The starting design is a 119-residue nanobody directed against a MerR family transcriptional regulator from Actinomycetes, or possibly one domain of it. Its CDR3 lies along the target's N-terminal loop and a nearby helix, its CDR2 meets a region of strands, and its framework touches both loop and strands. All structures and outcomes here are computed rather than measured, and real binding may differ.

Target: MTVLPFDLHHDLITVAQAAELAGVTDDVIRQWKRRGHLEPAGTDDDGRPMFTGIAVLRAEAKTRKGARRYPTPAPTERDHLTNSA

Starting design: QVQLVESGGGLVQAGGSLRLSCAASGITFSTYNSGWYRQAPGKERELVAGIEGGSGRRYYADSVKGRFTISRDNAKNTVYLQMNSLKPEDTAVYYCAAALDVLSGERYWGQGTQVTVSS

Predicted complex (target, then binder):
Amino acid sequence: MTVLPFDLHHDLITVAQAAELAGVTDDVIRQWKRRGHLEPAGTDDDGRPMFTGIAVLRAEAKTRKGARRYPTPAPTERDHLTNSA
Amino acid sequence: QVQLVESGGGLVQAGGSLRLSCAASGITFSTYNSGWYRQAPGKERELVAGIEGGSGRRYYADSVKGRFTISRDNAKNTVYLQMNSLKPEDTAVYYCAAALDVLSGERYWGQGTQVTVSS
């Protein structure tokens, strides 16, 4: 069988997996949802939200906009994921 | 050697029901995260439902919540998708998938089973 990578657009991930993906805590993910920066695309049986990876990364980029811009050893990767800070 | 084998697809009228099965060998669903994806003609493959390996936590895309139910039988190493209140827009090839870690690269896929919902 062919092994395929994680699909940022169509896979659904938990708060914990979203936190791992974005390099933040679970509480930050919950805060992004509460403030309308991150919309879920699914739910679990307990009503907990599930997200796409791309929505998580977009929320991270949006909220990081007020932070200092990073040095650019690989700028195309960073430019791909952010609107610029 | 990992194999995932889907079955249960077919032609059904709108409002009807189908149950898909996915039997695994080479991995165990009690350890691996698993789920069902679908791909309609001209569209990208999308997750419809998943079940977490250890916890058995189940989750659903908004488009199928309340109509589809994922379940698992660990003794048979089989994952099921019960599809109720089917709509023509549910027409797709349905794929079973499994991964130890959703975020990292190793993911296994079945061959797919066709579901066609006529109006």

Residues are numbered sequentially along each chain, not by an antibody scheme. Each step alters the best design so far, called the incumbent.

The first step makes the changes R57I, R58A, Y59V and L103M. The two arginines form salt bridges with target Asp44 and Asp45, respectively. Binder Tyr59 rests on target Leu12, Asp44 and Met50, and binder Leu103 on target Phe6, Ile13, Gln17 and Glu20. With these changes in place, the binder is predicted to underperform the incumbent badly. It has no reliable pose, perhaps because two charge pairs and an aromatic contact go at once.

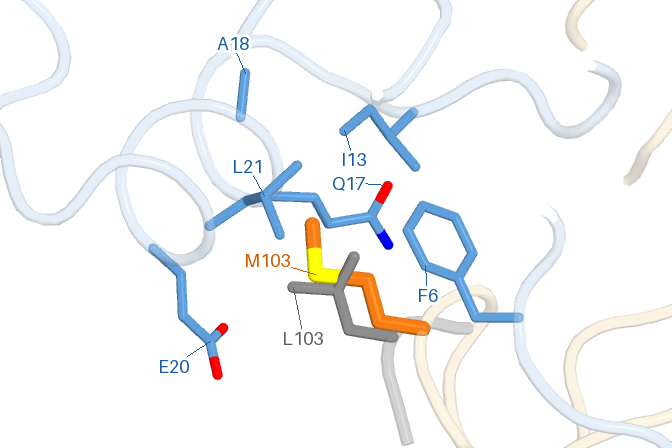
L103M is overlaid on the earlier pose, with the old side chain gray, the new one orange, and target residues including Phe6, Ile13, Gln17 and Glu20 blue. Each close-up shows one of several predicted models, with close polar atoms joined by dashes; the text follows the consensus of the predictions, so the two can differ.

The next step pairs R57G with Y108L, replacing the partner of target Asp44 and a ring lying against target Val3. Relative to the incumbent, the variant is expected to bind far worse. Its placement is uncertain; glycine cannot keep the salt bridge and may also make CDR2 too flexible.

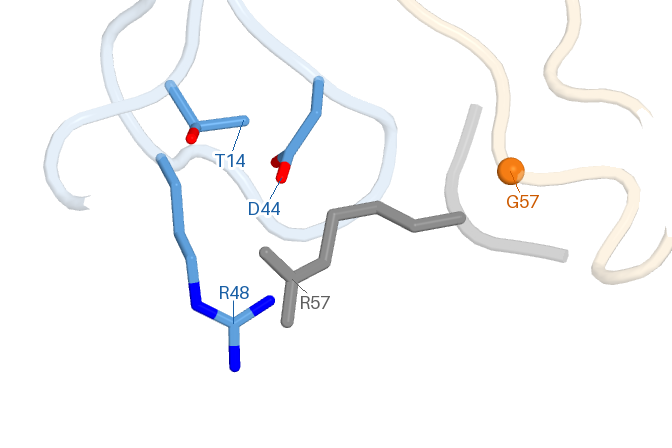
R57G is shown with target Thr14, Asp44 and Arg48.

The binder is then altered by R57E and L103V, at its contacts with target Asp44 and the Phe6 patch. Its modelled grip loosens greatly, and no dependable pose remains. Glutamate plausibly repels the aspartate, while the shorter valine may not span the patch.

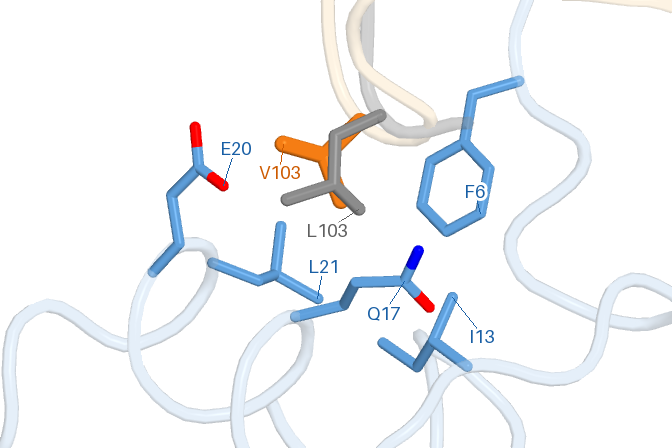
L103V appears among target Phe6, Ile13, Gln17, Glu20 and Leu21.

Y59W, L103Q, G105A and R107N come together. Besides the tyrosine and leucine contacts, they involve binder Gly105, which grazes target Val3 and Leu4, and binder Arg107, which has a backbone hydrogen bond to target Leu4 and a salt bridge to Asp11. Here predicted binding suffers severely. The complex is too uncertain to interpret, although a bulkier ring and a polar substitute for leucine could each disturb packing.

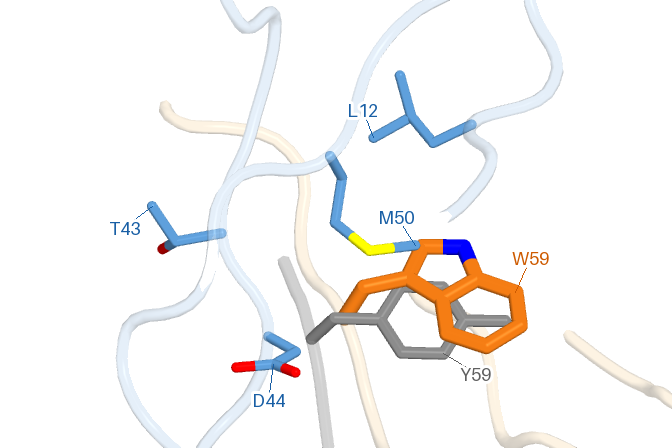
Y59W is drawn beside target Leu12, Thr43, Asp44 and Met50.

Within CDR3, L103E, E106R, R107L and Y108W replace the leucine on target Phe6, the arginine paired with target Asp11, and two residues touching target Val3. The net result is much poorer computed binding, with no trustworthy placement. One possible cause is the new carboxylate at position 103, facing a largely hydrophobic patch edged by target Glu20.

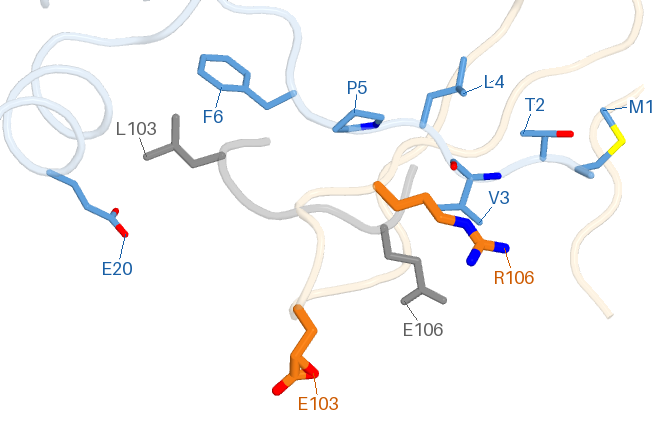
L103E and E106R are overlaid on the earlier pose, with target Met1 through Phe6 and Glu20.

The following step introduces S30I, V102I, S104R and E106S. Neither original serine holds a steady contact, while the valine touches target Phe6 and the glutamate target Val3. With these changes, the binder outperforms the incumbent in the prediction, and all four are carried forward. Binder Ile102 and Ser106 keep those contacts, Ile30 has none, and Arg104 gains a salt bridge to target Glu20. That charge pair is a plausible source of the gain, though it is not tested alone.

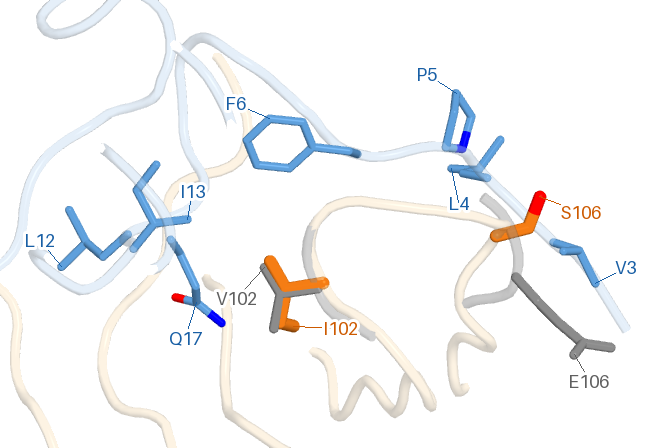
V102I and E106S are shown with target residues including Val3, Leu4 and Phe6.

R57Y, I102F, L103R and R104G replace the arginines paired with target Asp44 and Glu20, and two aliphatic residues on target Phe6. Relative to the new incumbent, this variant is predicted to bind far worse. It cannot be placed with confidence, which may reflect the removal of both salt bridges along with altered hydrophobic packing.

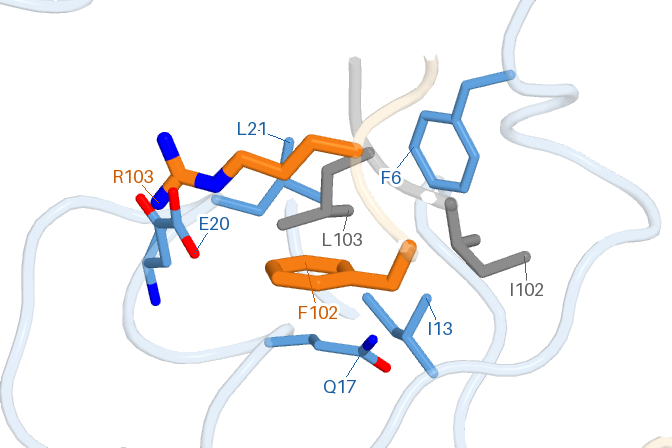
L103R and I102F are overlaid on the earlier pose, near target Phe6, Ile13, Gln17, Glu20 and Leu21.

Next the binder takes L103R and Y108N, where the leucine covers the target's Phe6 patch and the tyrosine touches target Met1 and Val3. Its predicted hold weakens sharply, leaving the pose unresolved. Although target Glu20 is close, a positive charge may be a poor exchange for nonpolar packing.

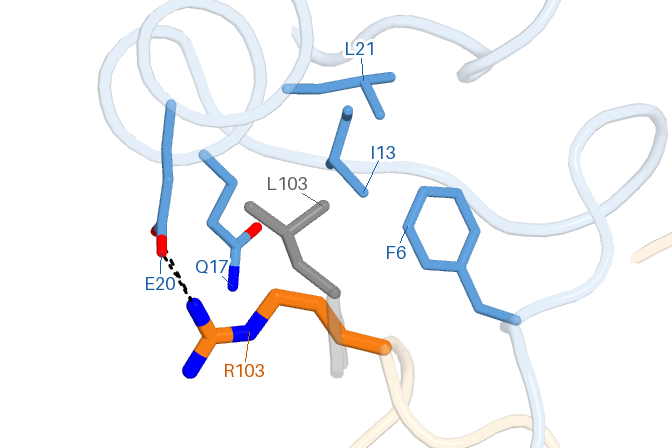
L103R is shown among target Phe6, Ile13, Gln17, Glu20 and Leu21.

L103I and R107S exchange the same leucine for its isomer and shorten the partner of target Asp11. Modelled binding suffers heavily. Binder Ile103 touches target Phe6, Gln17 and Leu21, but not Ile13 or Glu20. Binder Ser107 hydrogen-bonds to the backbone of target Leu4 without bridging to Asp11, and framework Arg45 gains a salt bridge to target Asp7. The altered branching, the lost charge pair, or both may outweigh these new contacts.

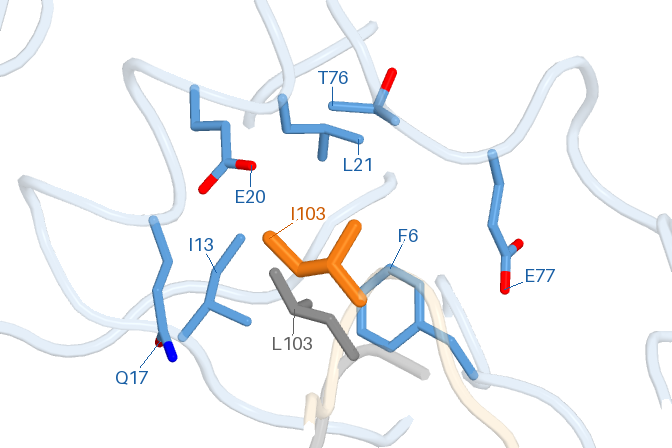
L103I is drawn with target residues including Phe6, Ile13, Gln17 and Leu21.

E52T and G105E concern marginal contacts: binder Glu52 brushes target Thr14, and binder Gly105 brushes target Leu4, Pro5 and Phe6. The upshot is far poorer predicted binding. Neither new residue engages the target steadily. Elsewhere, binder Ile102 leaves target Phe6, binder Leu103 leaves target Ile13, and framework Arg45 loses a backbone hydrogen bond to target His10. Glycine may allow a CDR3 shape that seats its neighbours, though E52T could also contribute.

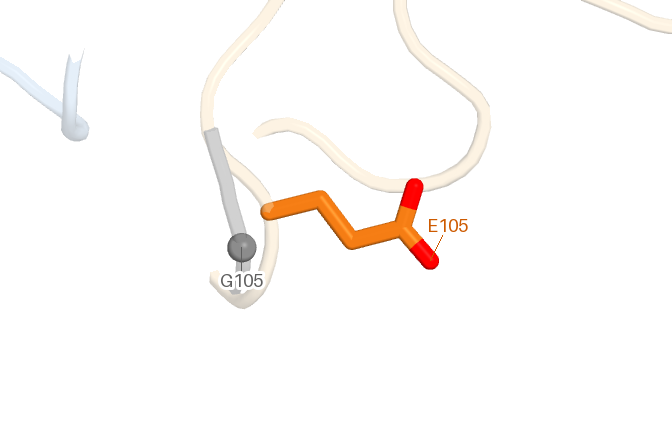
G105E is shown with no target residue near enough to draw.

R58N and R107K replace arginines that form salt bridges with target Asp45 and Asp11. With both in place, the binder roughly matches the incumbent in computed binding, and the incumbent stays. Both backbone hydrogen bonds survive. Binder Asn58 trades its salt bridge for a hydrogen bond to target Asp45, while binder Lys107 keeps the bridge and bonds to the backbone of target Pro5. A charge at position 58 thus seems dispensable.

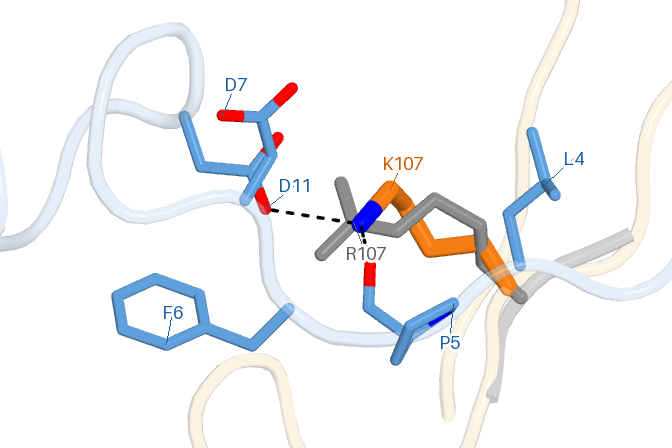
R107K appears beside target Leu4, Pro5, Phe6, Asp7 and Asp11.

R57Q, Y59L, R107K and Y108F alter the CDR2 contacts around target Asp44 and Met50 and the CDR3 contacts with target Asp11, Met1 and Val3. Against the incumbent, the variant is expected to bind much worse, and no credible pose emerges. Since lysine was tolerated alongside R58N and phenylalanine keeps the ring, the CDR2 changes are the likelier cause.

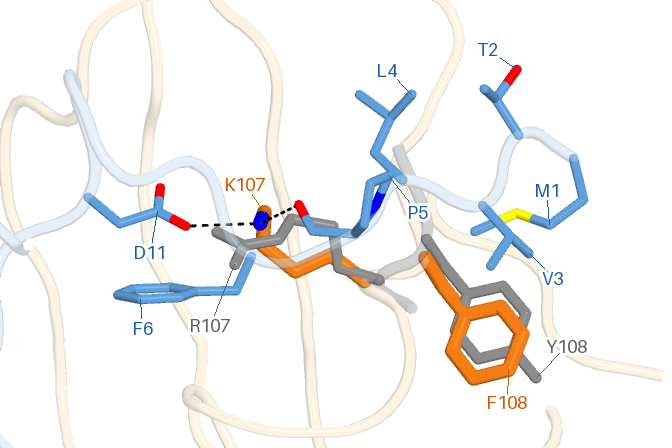
R107K and Y108F are shown with target Met1 through Phe6 and Asp11.

The binder is now altered by D101H and R107E. The aspartate has no stable contact, whereas the arginine bonds to target Leu4 and Asp11. The predicted grip tightens, and both changes are kept. Binder His101 hydrogen-bonds to target Glu20, while binder Glu107 only skims target Val3. Binder Arg45, Glu46 and Arg57 gain packing on target Leu4, His10 and Thr14, respectively, and binder Ser106 leaves target Val3. Replacing an acid near Glu20 with a hydrogen-bond partner may explain the gain, and the bridge to Asp11 appears inessential here.

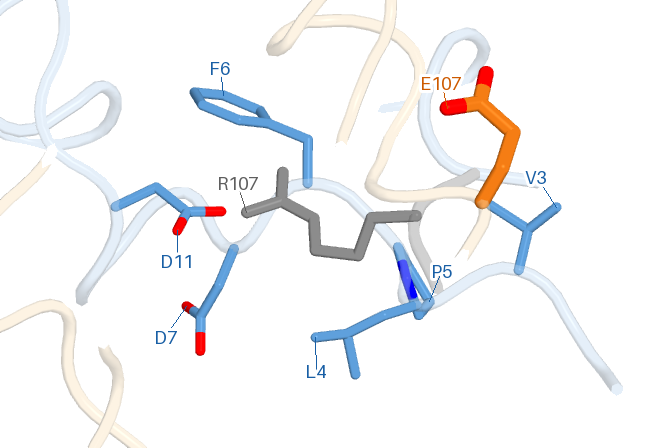
R107E is drawn with target Val3 through Asp7 and Asp11.

R58E and Y59W follow. The arginine lies against target Asp45 and shares a backbone hydrogen bond with it, and the tyrosine covers target Leu12, Asp44 and Met50. For this pair, predicted binding deteriorates greatly, with no clear pose. Repulsion from Asp45 and crowding by the larger ring are both plausible.

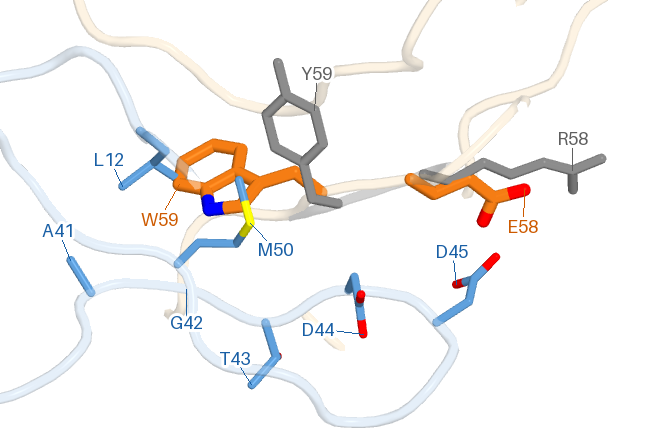
Y59W and R58E are overlaid on the earlier pose, with target residues including Leu12, Asp44, Asp45 and Met50.

A99F and S106T replace an alanine without lasting target contact and a serine that touches target Leu4 and bonds to its backbone. The result is improved computed binding, and the variant becomes the incumbent. Binder Thr106 retains only the backbone bond, and Phe99 makes no steady contact. Binder Ile102 gains target Asp11 but loses Gln17, while binder Leu103 and Arg45 lose target Ile13 and Leu4, respectively. These contacts do not explain the improvement.

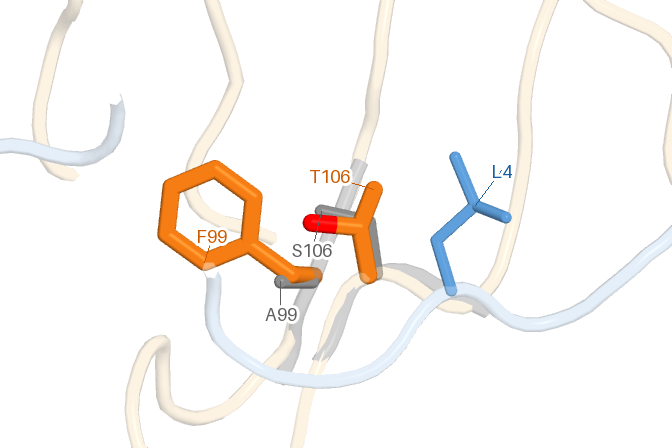
S106T and A99F are shown with target Leu4.

R57D and R58N replace the arginines bridging to target Asp44 and Asp45, the first of which also touches target Thr14. With these in place, the binder is predicted to fall far short of the incumbent, and its position is indeterminate. R58N was tolerated earlier, so suspicion falls on the new aspartate facing target Asp44.

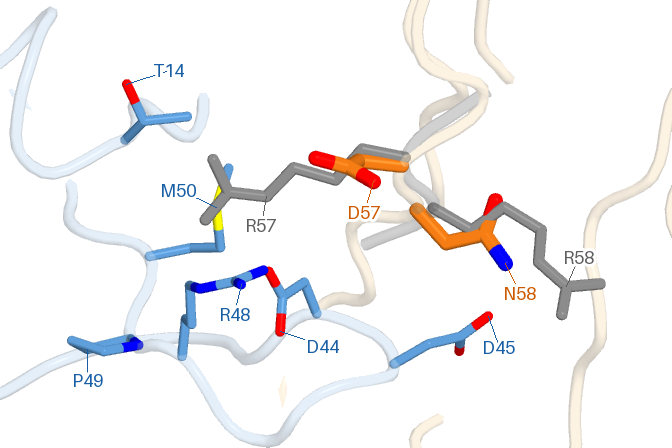
R57D and R58N are overlaid on the earlier pose, near target residues including Thr14, Asp44, Asp45 and Arg48.

The best design overall carries S30I, A99F, D101H, V102I, S104R, E106T and R107E, and is predicted to bind far better than the start, with a confidently modelled interface.

Final design: QVQLVESGGGLVQAGGSLRLSCAASGITFITYNSGWYRQAPGKERELVAGIEGGSGRRYYADSVKGRFTISRDNAKNTVYLQMNSLKPEDTAVYYCAAFLHILRGTEYWGQGTQVTVSS

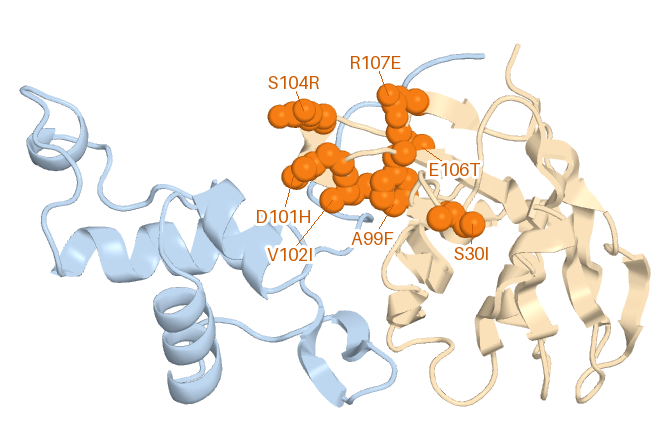
The whole final complex shows the target in pale blue and the binder in pale orange, with side chains that differ from the start as orange spheres.

The predictions favor a binder that preserves its framework contacts: Tyr37 with target Asp11, Trp109 with target Leu4, and backbone hydrogen bonds from Leu47, Tyr60 and Asp62 to target His10, Thr43 and Ala41. In CDR2 they favor arginine at 57 against target Asp44, arginine or possibly asparagine at 58 against target Asp45, and tyrosine at 59 over target Leu12 and Met50. In CDR3 they favor isoleucine at 102 and leucine at 103 on target Phe6, and a backbone bond from 106 to target Leu4. Target Glu20 appears to reward a complementary partner, finally binder His101, as the Arg104 bridge is not among the final contacts. Position 107 can accept either charge in a suitable context.

The predictions disfavor acids facing the target's Asp44 and Asp45, and polar or charged residues at binder position 103. Every variant that replaces binder Arg57, Tyr59, Leu103, Gly105 or Tyr108 fares far worse, even when the substitution is conservative. None of these positions is changed alone, so keeping them is the prudent reading, although their individual contributions remain uncertain.